Changes to a minibinder against a bacterial nucleotidyltransferase

The target was a nucleotidyltransferase from Alphaproteobacteria.

Target sequence: MPIPDLTPFGVLPTGCYDCTLAEIQARYTTNQHRQELWTSFQQFLHWINNQPRPANCLIDGGFTSDKAAPKDIDVVFDLSGCNDGDRNHWFIVFMSQRNQIYIDYRVDFWVYYPGAGNDLRAFFEYVKPEEALVRGMQPQDRKGLLRVVL

Starting binder sequence: SEFEEEKEEFIEEIEEFAKDLSKDISDFGKELLPNLKDFFKDQIDDAPNEEHIKDIKNFFRFMLKVLLKLNQ

The predicted pose of the binder on its target:
């Protein structure tokens, strides 16, 4: 399924787009800086290979925009399909290692679980206020997300 | 503004909840708590509207419950 073109604001149009890691790589590793981020992200994926596997994840943020030098790749693990033990594993990783994961892999790591009392998808569809201002977006304007099966 | 006041009020609530929780959690949980607080304060600062703040508050309270379960 093709990843849509960016809107005139330079972000994904509102929606959640199922895609593959290969499709994301092909579309977004458009310069050396972004290639370095992607290589780091692949090291993160290697690091998780021997840990419980989430059903899918969301990719969002500046990496999926027209920003030339995004700082990181925003990754949300969807834990809705995990048993209690695997879910708790990732909550512990989130609480204890999120900062180290950022330092090691430049991955801005989040977790999602339906029992958290929010719609995590809607949670990540907003652009940060400062970025929205620079782009000419309203604070309530939404952007799209990518979803990938790991 | 009322939106900015709501952000400040929740930041104070984060500190209060963390302080109260620290009395009842393990040493491991106490090590995690500062990172959790800082994360949620940053998310509140970046929140574009009140609905987003509500979702952040719910997620924060959920994560505190997870932290309490780790004491078992």
């Amino acid at each position: 399924m093709p990843i849509p073109d960016l809107t005139p604001f330079g972000v994904l149009p509102t929606g959640c787009y199922d895609c593959t890691l290969a499709e994301i790589q092909a579309r977004y590793t458009t310069n050396q800086h972004r290639q370095e981020l992607w290589t780091s992200f692949q090291q993160f994926l290697h690091w998780i290979n021997n840990q419980p596997r989430p059903a899918n994840c969301l990719i969002d943020g500046g990496f999926t925009s027209d920003k030339a030098a995004p700082k990181d790749i925003d990754v949300v693990f969807d834990l809705s399909g995990c048993n209690d033990g695997d879910r708790n594993h990732w909550f512990i990783v989130f609480m204890s290692q999120r900062n180290q994961i950022y330092i090691d892999y430049r991955v801005d790591f989040w977790v999602y679980y339906p029992g958290a009392g929010n719609d995590l998808r809607a949670f990540f569809e907003y652009v940060k206020p400062e970025e929205a201002l620079v782009r000419g977006m309203q604070p309530q304007d939404r952007k799209g997300l990518l979803r990938v099966v790991l | 503004s009322e939106f900015e006041e709501e952000k400040e009020e929740f930041i104070e609530e984060i500190e209060e909840f963390a302080k109260d929780l620290s009395k009842d959690i393990s040493d491991f949980g106490k090590e995690l708590l500062p990172n959790l607080k800082d994360f949620f304060k940053d998310q509140i600062d970046d929140a574009p509207n009140e609905e987003h703040i509500k979702d952040i508050k719910n997620f924060f309270r959920f994560m505190l419950k997870v932290l309490l379960k780790l004491n078992q």

All structures and binding effects described here were predicted by computation, and none was measured.

The first variant combined F39G and L67I. The binder's Phe39, in helix 2, had rested against target Phe94, Arg98 and Trp110, and its Leu67, in helix 3, against target Met95. Predicted affinity stayed about level, and the starting sequence remained the working design. Gly39 hardly reached the target, while Ile67 kept the methionine contact. Binder Asn35, Phe40 and Gln43 picked up contacts with the target's Met95 backbone, Trp110 and Phe123 respectively, which may have made up for the missing ring.

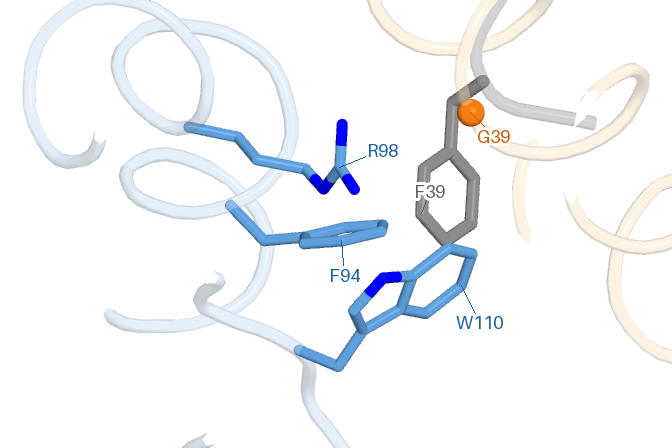
F39G is shown near target Phe94, Arg98 and Trp110, with the old side chain gray, the new one orange and target residues blue. These views use one predicted model apiece and draw its polar contacts as dashes; the discussion ignores those that don't recur across predictions.

Next came L32F, N58T and L70D. In helix 2, Leu32 had touched target Met95 and Ser96; in helix 3, Asn58 had grazed target Ala116 and Gly117, and Leu70 had met target Ile92. Predicted affinity fell sharply, and the binder could not be placed reliably. A carboxylate against isoleucine was a plausible cause, though the larger ring at position 32 could also have interfered.

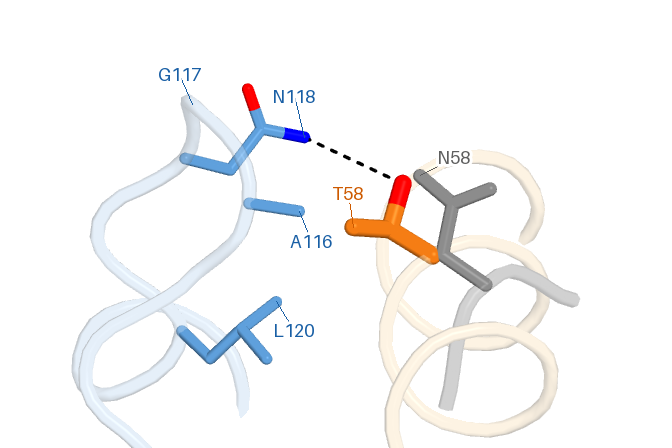
N58T is shown with target Ala116, Gly117, Asn118 and Leu120.

Another variant carried L32V, N49Y and F62E. Besides shortening Leu32, it altered the binder's loop residue Asn49, which had brushed target Tyr126, and helix 3's Phe62, which had lain against target Phe91, Tyr113 and Ala116. It was inferior by the score, with no dependable binding geometry. Putting a charge into that largely nonpolar patch probably contributed.

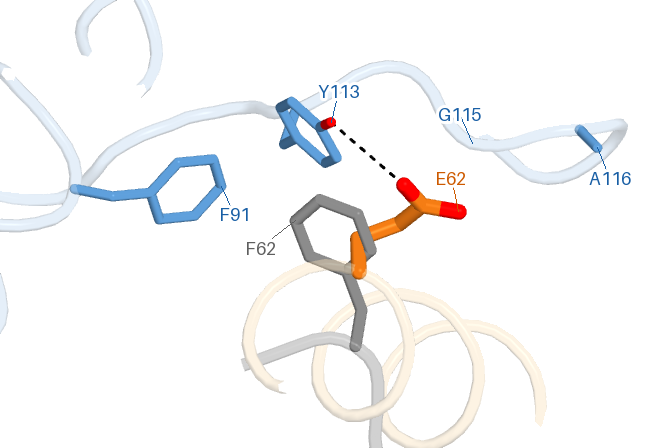
F62E is shown among target Phe91, Tyr113 and Ala116.

P48A and D55L were tried together. Pro48, in the loop before helix 3, had leaned on target Tyr126 and Pro139, and Asp55, within that helix, on target Asn118. The pair was predicted to strengthen binding, and both changes entered the working design. Leu55 now sat against target Ala122 and Phe123, while Ala48 only skimmed the surface. Binder Glu51 gained a hydrogen bond to target Tyr126 and a salt bridge to target Arg142, although binder Asp46 loosened from target Lys128. Leucine likely suited its nonpolar neighbours, and removing proline may have let the loop adjust, but neither change was tested alone.

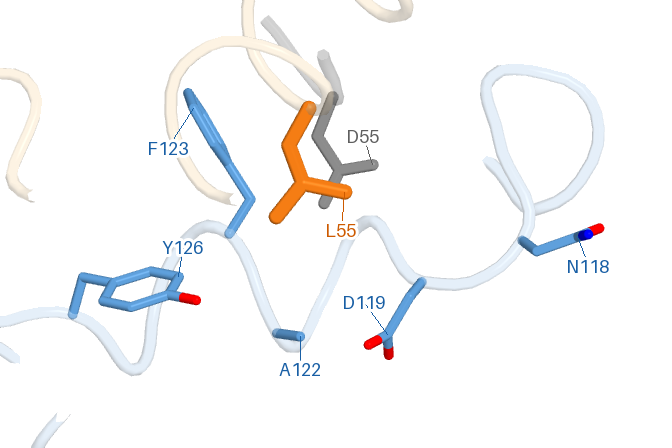
D55L is shown with target Asn118, Ala122 and Phe123.

On that background came L36H, F39H and I56K. Helix 2's Leu36 had contacted target Met95, and Phe39 the target's Phe94, Arg98 and Trp110, while helix 3's Ile56 had met target Phe123. The variant was far inferior by the score, and its placement was uncertain. Polar or charged groups had replaced hydrophobic ones on both helices, and burying them was presumably costly.

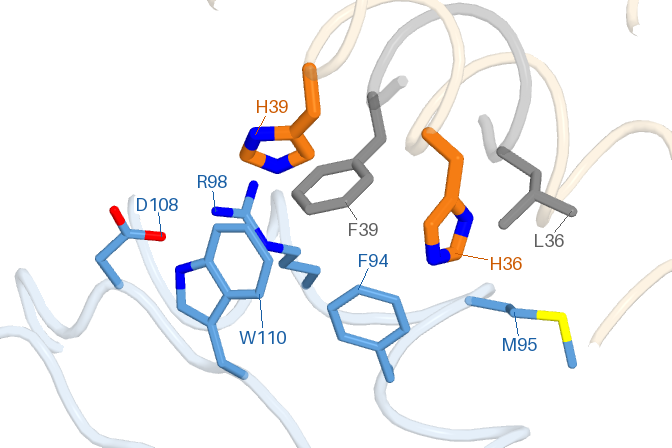
F39H and L36H, laid onto the earlier design's pose, are shown near target Phe94, Met95, Arg98 and Trp110.

N35Q was then paired with F59D. In helix 2, Asn35 had hydrogen-bonded to the backbone of target Met95; in helix 3, Phe59 had nestled among target Phe94, Trp110 and Leu120. These changes were predicted to weaken binding greatly, and no trustworthy complex emerged. Aspartate seemed the likelier culprit, since it would shed water in an aromatic pocket with little to offset its charge.

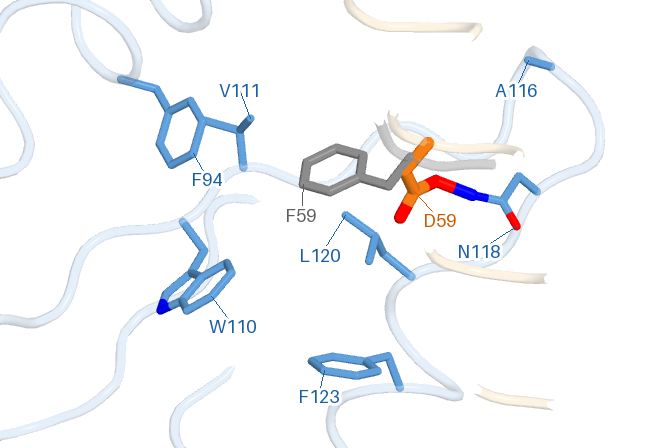
F59D is shown among target Phe94, Trp110, Leu120 and Phe123.

N35M and Q43F both lay in helix 2, where Asn35 had made its backbone hydrogen bond and Gln43 had lain against target Trp110. A steep fall in predicted affinity followed, leaving the new contacts unresolved. Methionine could not reproduce the amide's hydrogen bonding, and phenylalanine may have been too bulky or rigid beside the tryptophan.

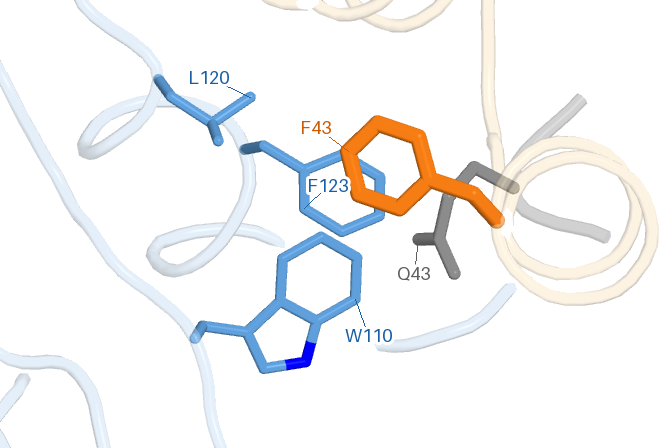
Q43F is shown beside target Trp110, Leu120 and Phe123.

The same binder positions changed again in N35R and Q43S, joined by F62L at the ring facing target Phe91, Tyr113 and Ala116. Predicted affinity fell, and the model settled on no clear arrangement. Serine and leucine may have filled their sites less well, while arginine's length may have been awkward for the backbone hydrogen bond.

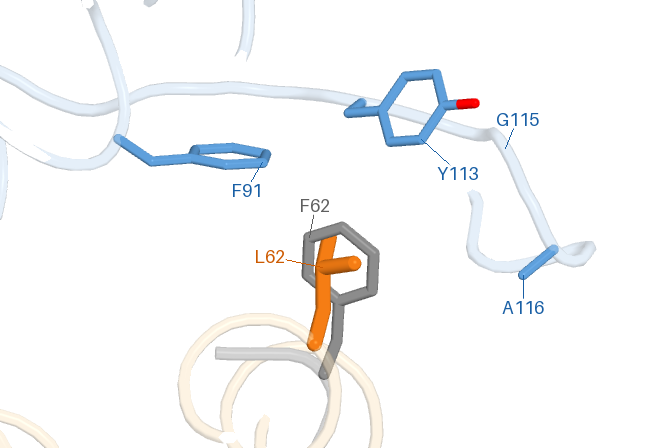
F62L is shown with target Phe91, Tyr113 and Ala116.

A48F, N49S and H52W clustered around the binder's loop and the start of helix 3. Ala48 had lightly touched target Tyr126, Val127, Pro129 and Pro139; Asn49 had hydrogen-bonded to the target's Pro139 backbone; and His52 had rested on target Phe123 and Tyr126. By the score, this variant was inferior to the working design. Its contacts could not be read with confidence, but crowding by the larger rings or loss of the hydrogen bond could have been responsible.

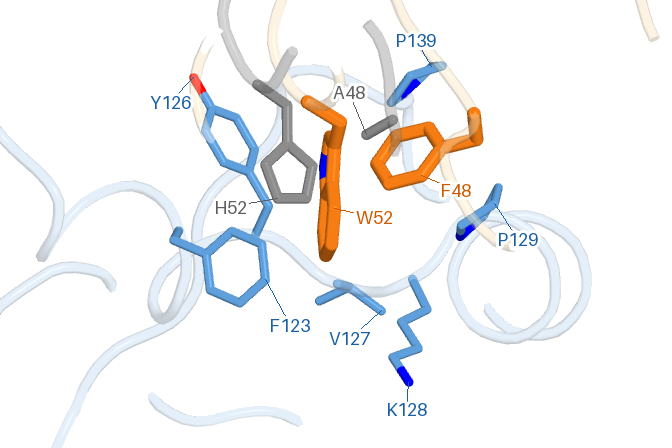
H52W and A48F are shown near target Phe123, Tyr126, Pro129 and Pro139.

The following variant brought together F28Y in helix 2 with I56W and F62K in helix 3. Phe28 had touched target Ile92, Ile56 target Phe123, and Phe62 the patch around target Phe91. Binding was predicted to weaken severely, with no well-defined docking. Lysine probably suited that patch poorly, and tryptophan may have overfilled the space at position 56.

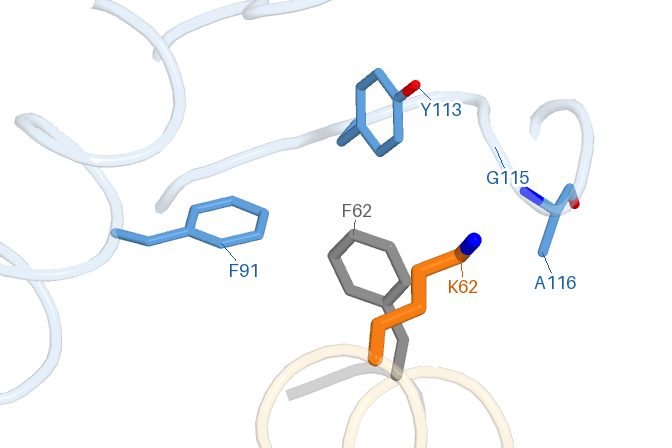
F62K is shown against target Phe91, Tyr113 and Ala116.

E51W was a single change in helix 3, replacing the glutamate that had engaged target Tyr126 and Arg142. Predicted affinity fell a long way, and the binder's position became uncertain. Here the loss could be assigned to one substitution. It likely reflected the missing polar interactions, the bulk of the indole, or both.

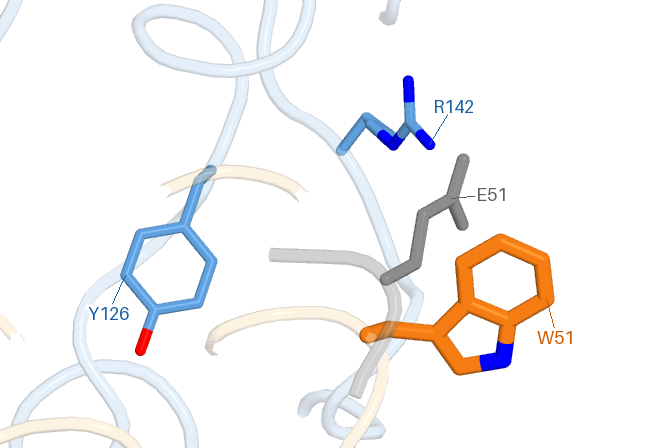
E51W is shown beside target Tyr126 and Arg142.

L32S and E51L replaced that same glutamate along with the leucine lying over target Met95 and Ser96. The result was inferior by the score and lacked a reliable bound structure. Serine would have covered less of the methionine, and leucine could not have formed the salt bridge, so either might have contributed.

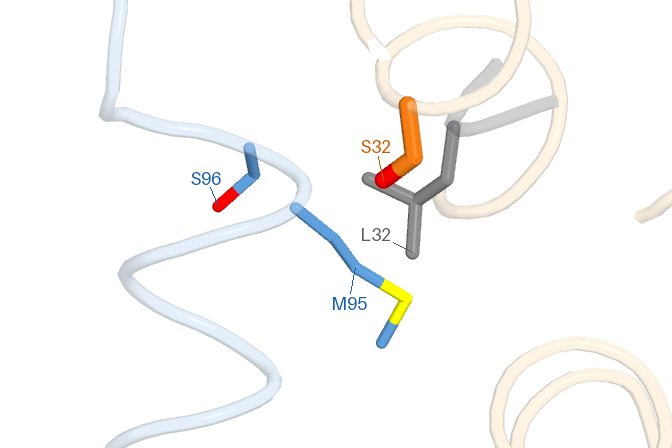
L32S is shown with target Met95 and Ser96.

N35S, H52D and L55K came next. Binder Asn35 had bonded to the target's Met95 backbone, His52 had met target Phe123 and Tyr126, and Leu55 had covered target Ala122 and Phe123. Together the changes were predicted to weaken binding substantially. No convincing complex was available to inspect, but placing charged side chains around target Phe123 was a likely liability.

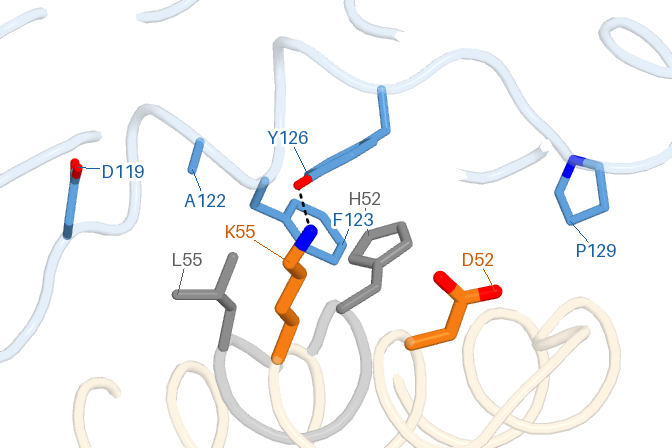
L55K and H52D are shown near target Ala122, Phe123 and Tyr126.

N35R, E51R and L67R each introduced arginine. Binder Asn35 and Leu67 had both contacted target Met95, and Glu51 had paired with target Tyr126 and Arg142. Predicted affinity fell heavily, and the binding mode was left undefined. The reversed charge may have repelled target Arg142, while the other arginines probably fitted poorly around the methionine.

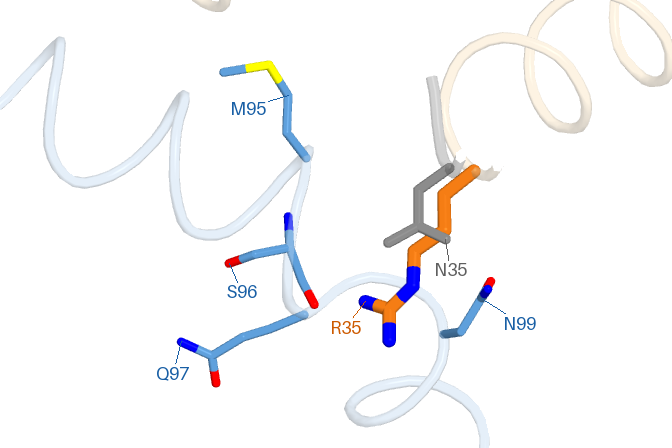
N35R, laid onto the earlier design's pose, is shown with target Met95, Ser96, Gln97 and Asn99.

F10Y added a hydroxyl to a helix 1 residue that had made no consistent contact with the target. The variant was superior by the score and became the working design. Tyr10 also stayed off the interface, so the contacts did not explain the gain; an effect on the binder's own fold was one possibility.

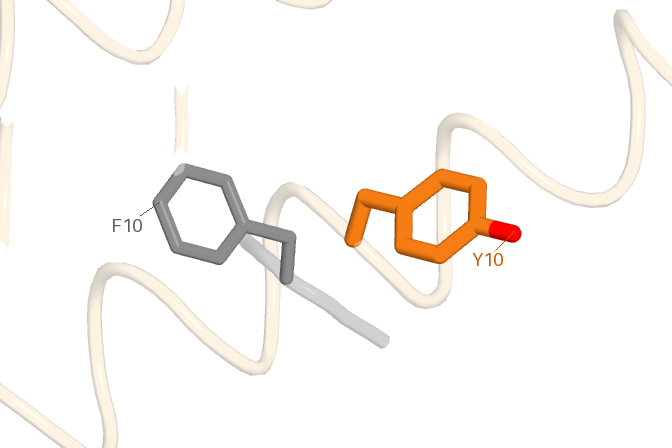
F10Y is shown with no target residue near enough to draw.

F28Y, D46N and I53L were made on the Tyr10 design. In helix 2, Phe28 had pressed on target Ile92 and Asp46 had grazed target Lys128 and Pro129; helix 3's Ile53 had had no lasting target contact. Predicted affinity rose greatly, and all three changes were kept. Asn46 now lay against target Lys128, Tyr28 only brushed target Ile92 and Ser96, and Leu53 remained off the interface. Binder Asn49 regained the hydrogen bond to the target's Pro139 backbone seen earlier. Better seating of the loop may have helped, though no single change could take the credit. F28Y had also appeared in a much poorer variant, which suggested that its companions there, I56W and F62K, had been the trouble.

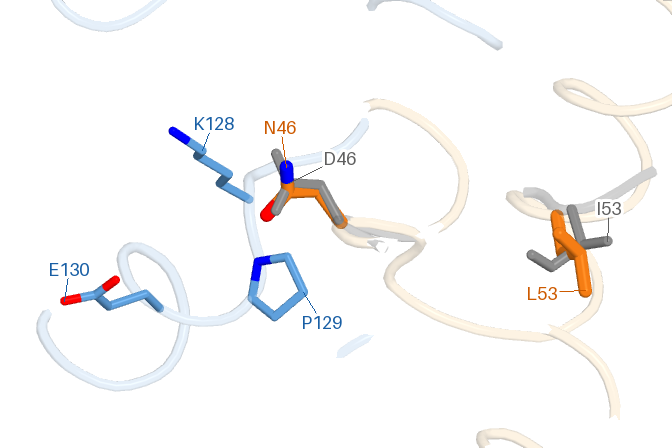
D46N and I53L are shown with target Lys128, Pro129 and Glu130.

That variant was the best overall, with predicted affinity far above the start, and it carried F10Y, F28Y, D46N, P48A, I53L and D55L.

Final binder sequence: SEFEEEKEEYIEEIEEFAKDLSKDISDYGKELLPNLKDFFKDQIDNAANEEHLKLIKNFFRFMLKVLLKLNQ

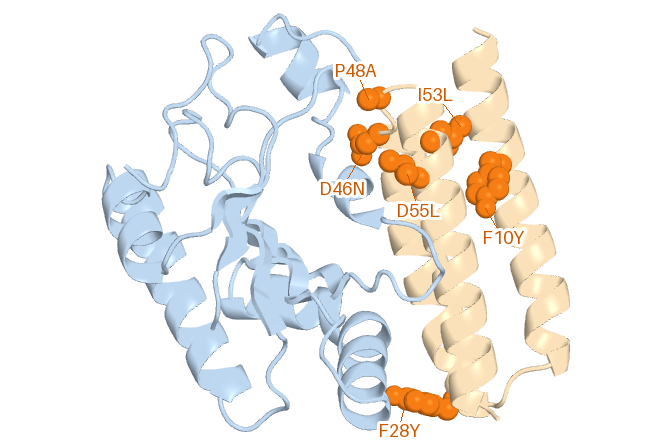
The whole final complex is shown with the target pale blue, the binder pale orange and side chains that differ from the start as orange spheres.

The predictions favored a broad hydrophobic face on binder helices 2 and 3. The binder's Leu32, Leu36, Met63 and Leu67 surrounded target Met95, while its Phe62, Val66 and Leu70 covered the region of target Phe91 and Ile92. Binder Phe39, Phe40 and Phe59 supplied rings for the surface around target Phe94 and Trp110, although losing Phe39 was tolerated alongside L67I. Aliphatic side chains at binder positions 55 and 56 suited target Phe123.

Around that face, the predictions favored amides at binder positions 35 and 49 for backbone hydrogen bonds, along with Gln43, Asn46, a small Ala48 and His52. Glutamate also looked worth keeping at binder position 51, since every variant replacing it fared worse, although it was not among the final interface contacts. Tyrosine was favored at binder position 10, away from the target. The things to avoid, inferred mostly from combined changes, were charges in the hydrophobic face, notably at binder positions 55, 56, 59, 62, 67 and 70, and larger aromatic side chains at 43, 48, 51, 52 and 56.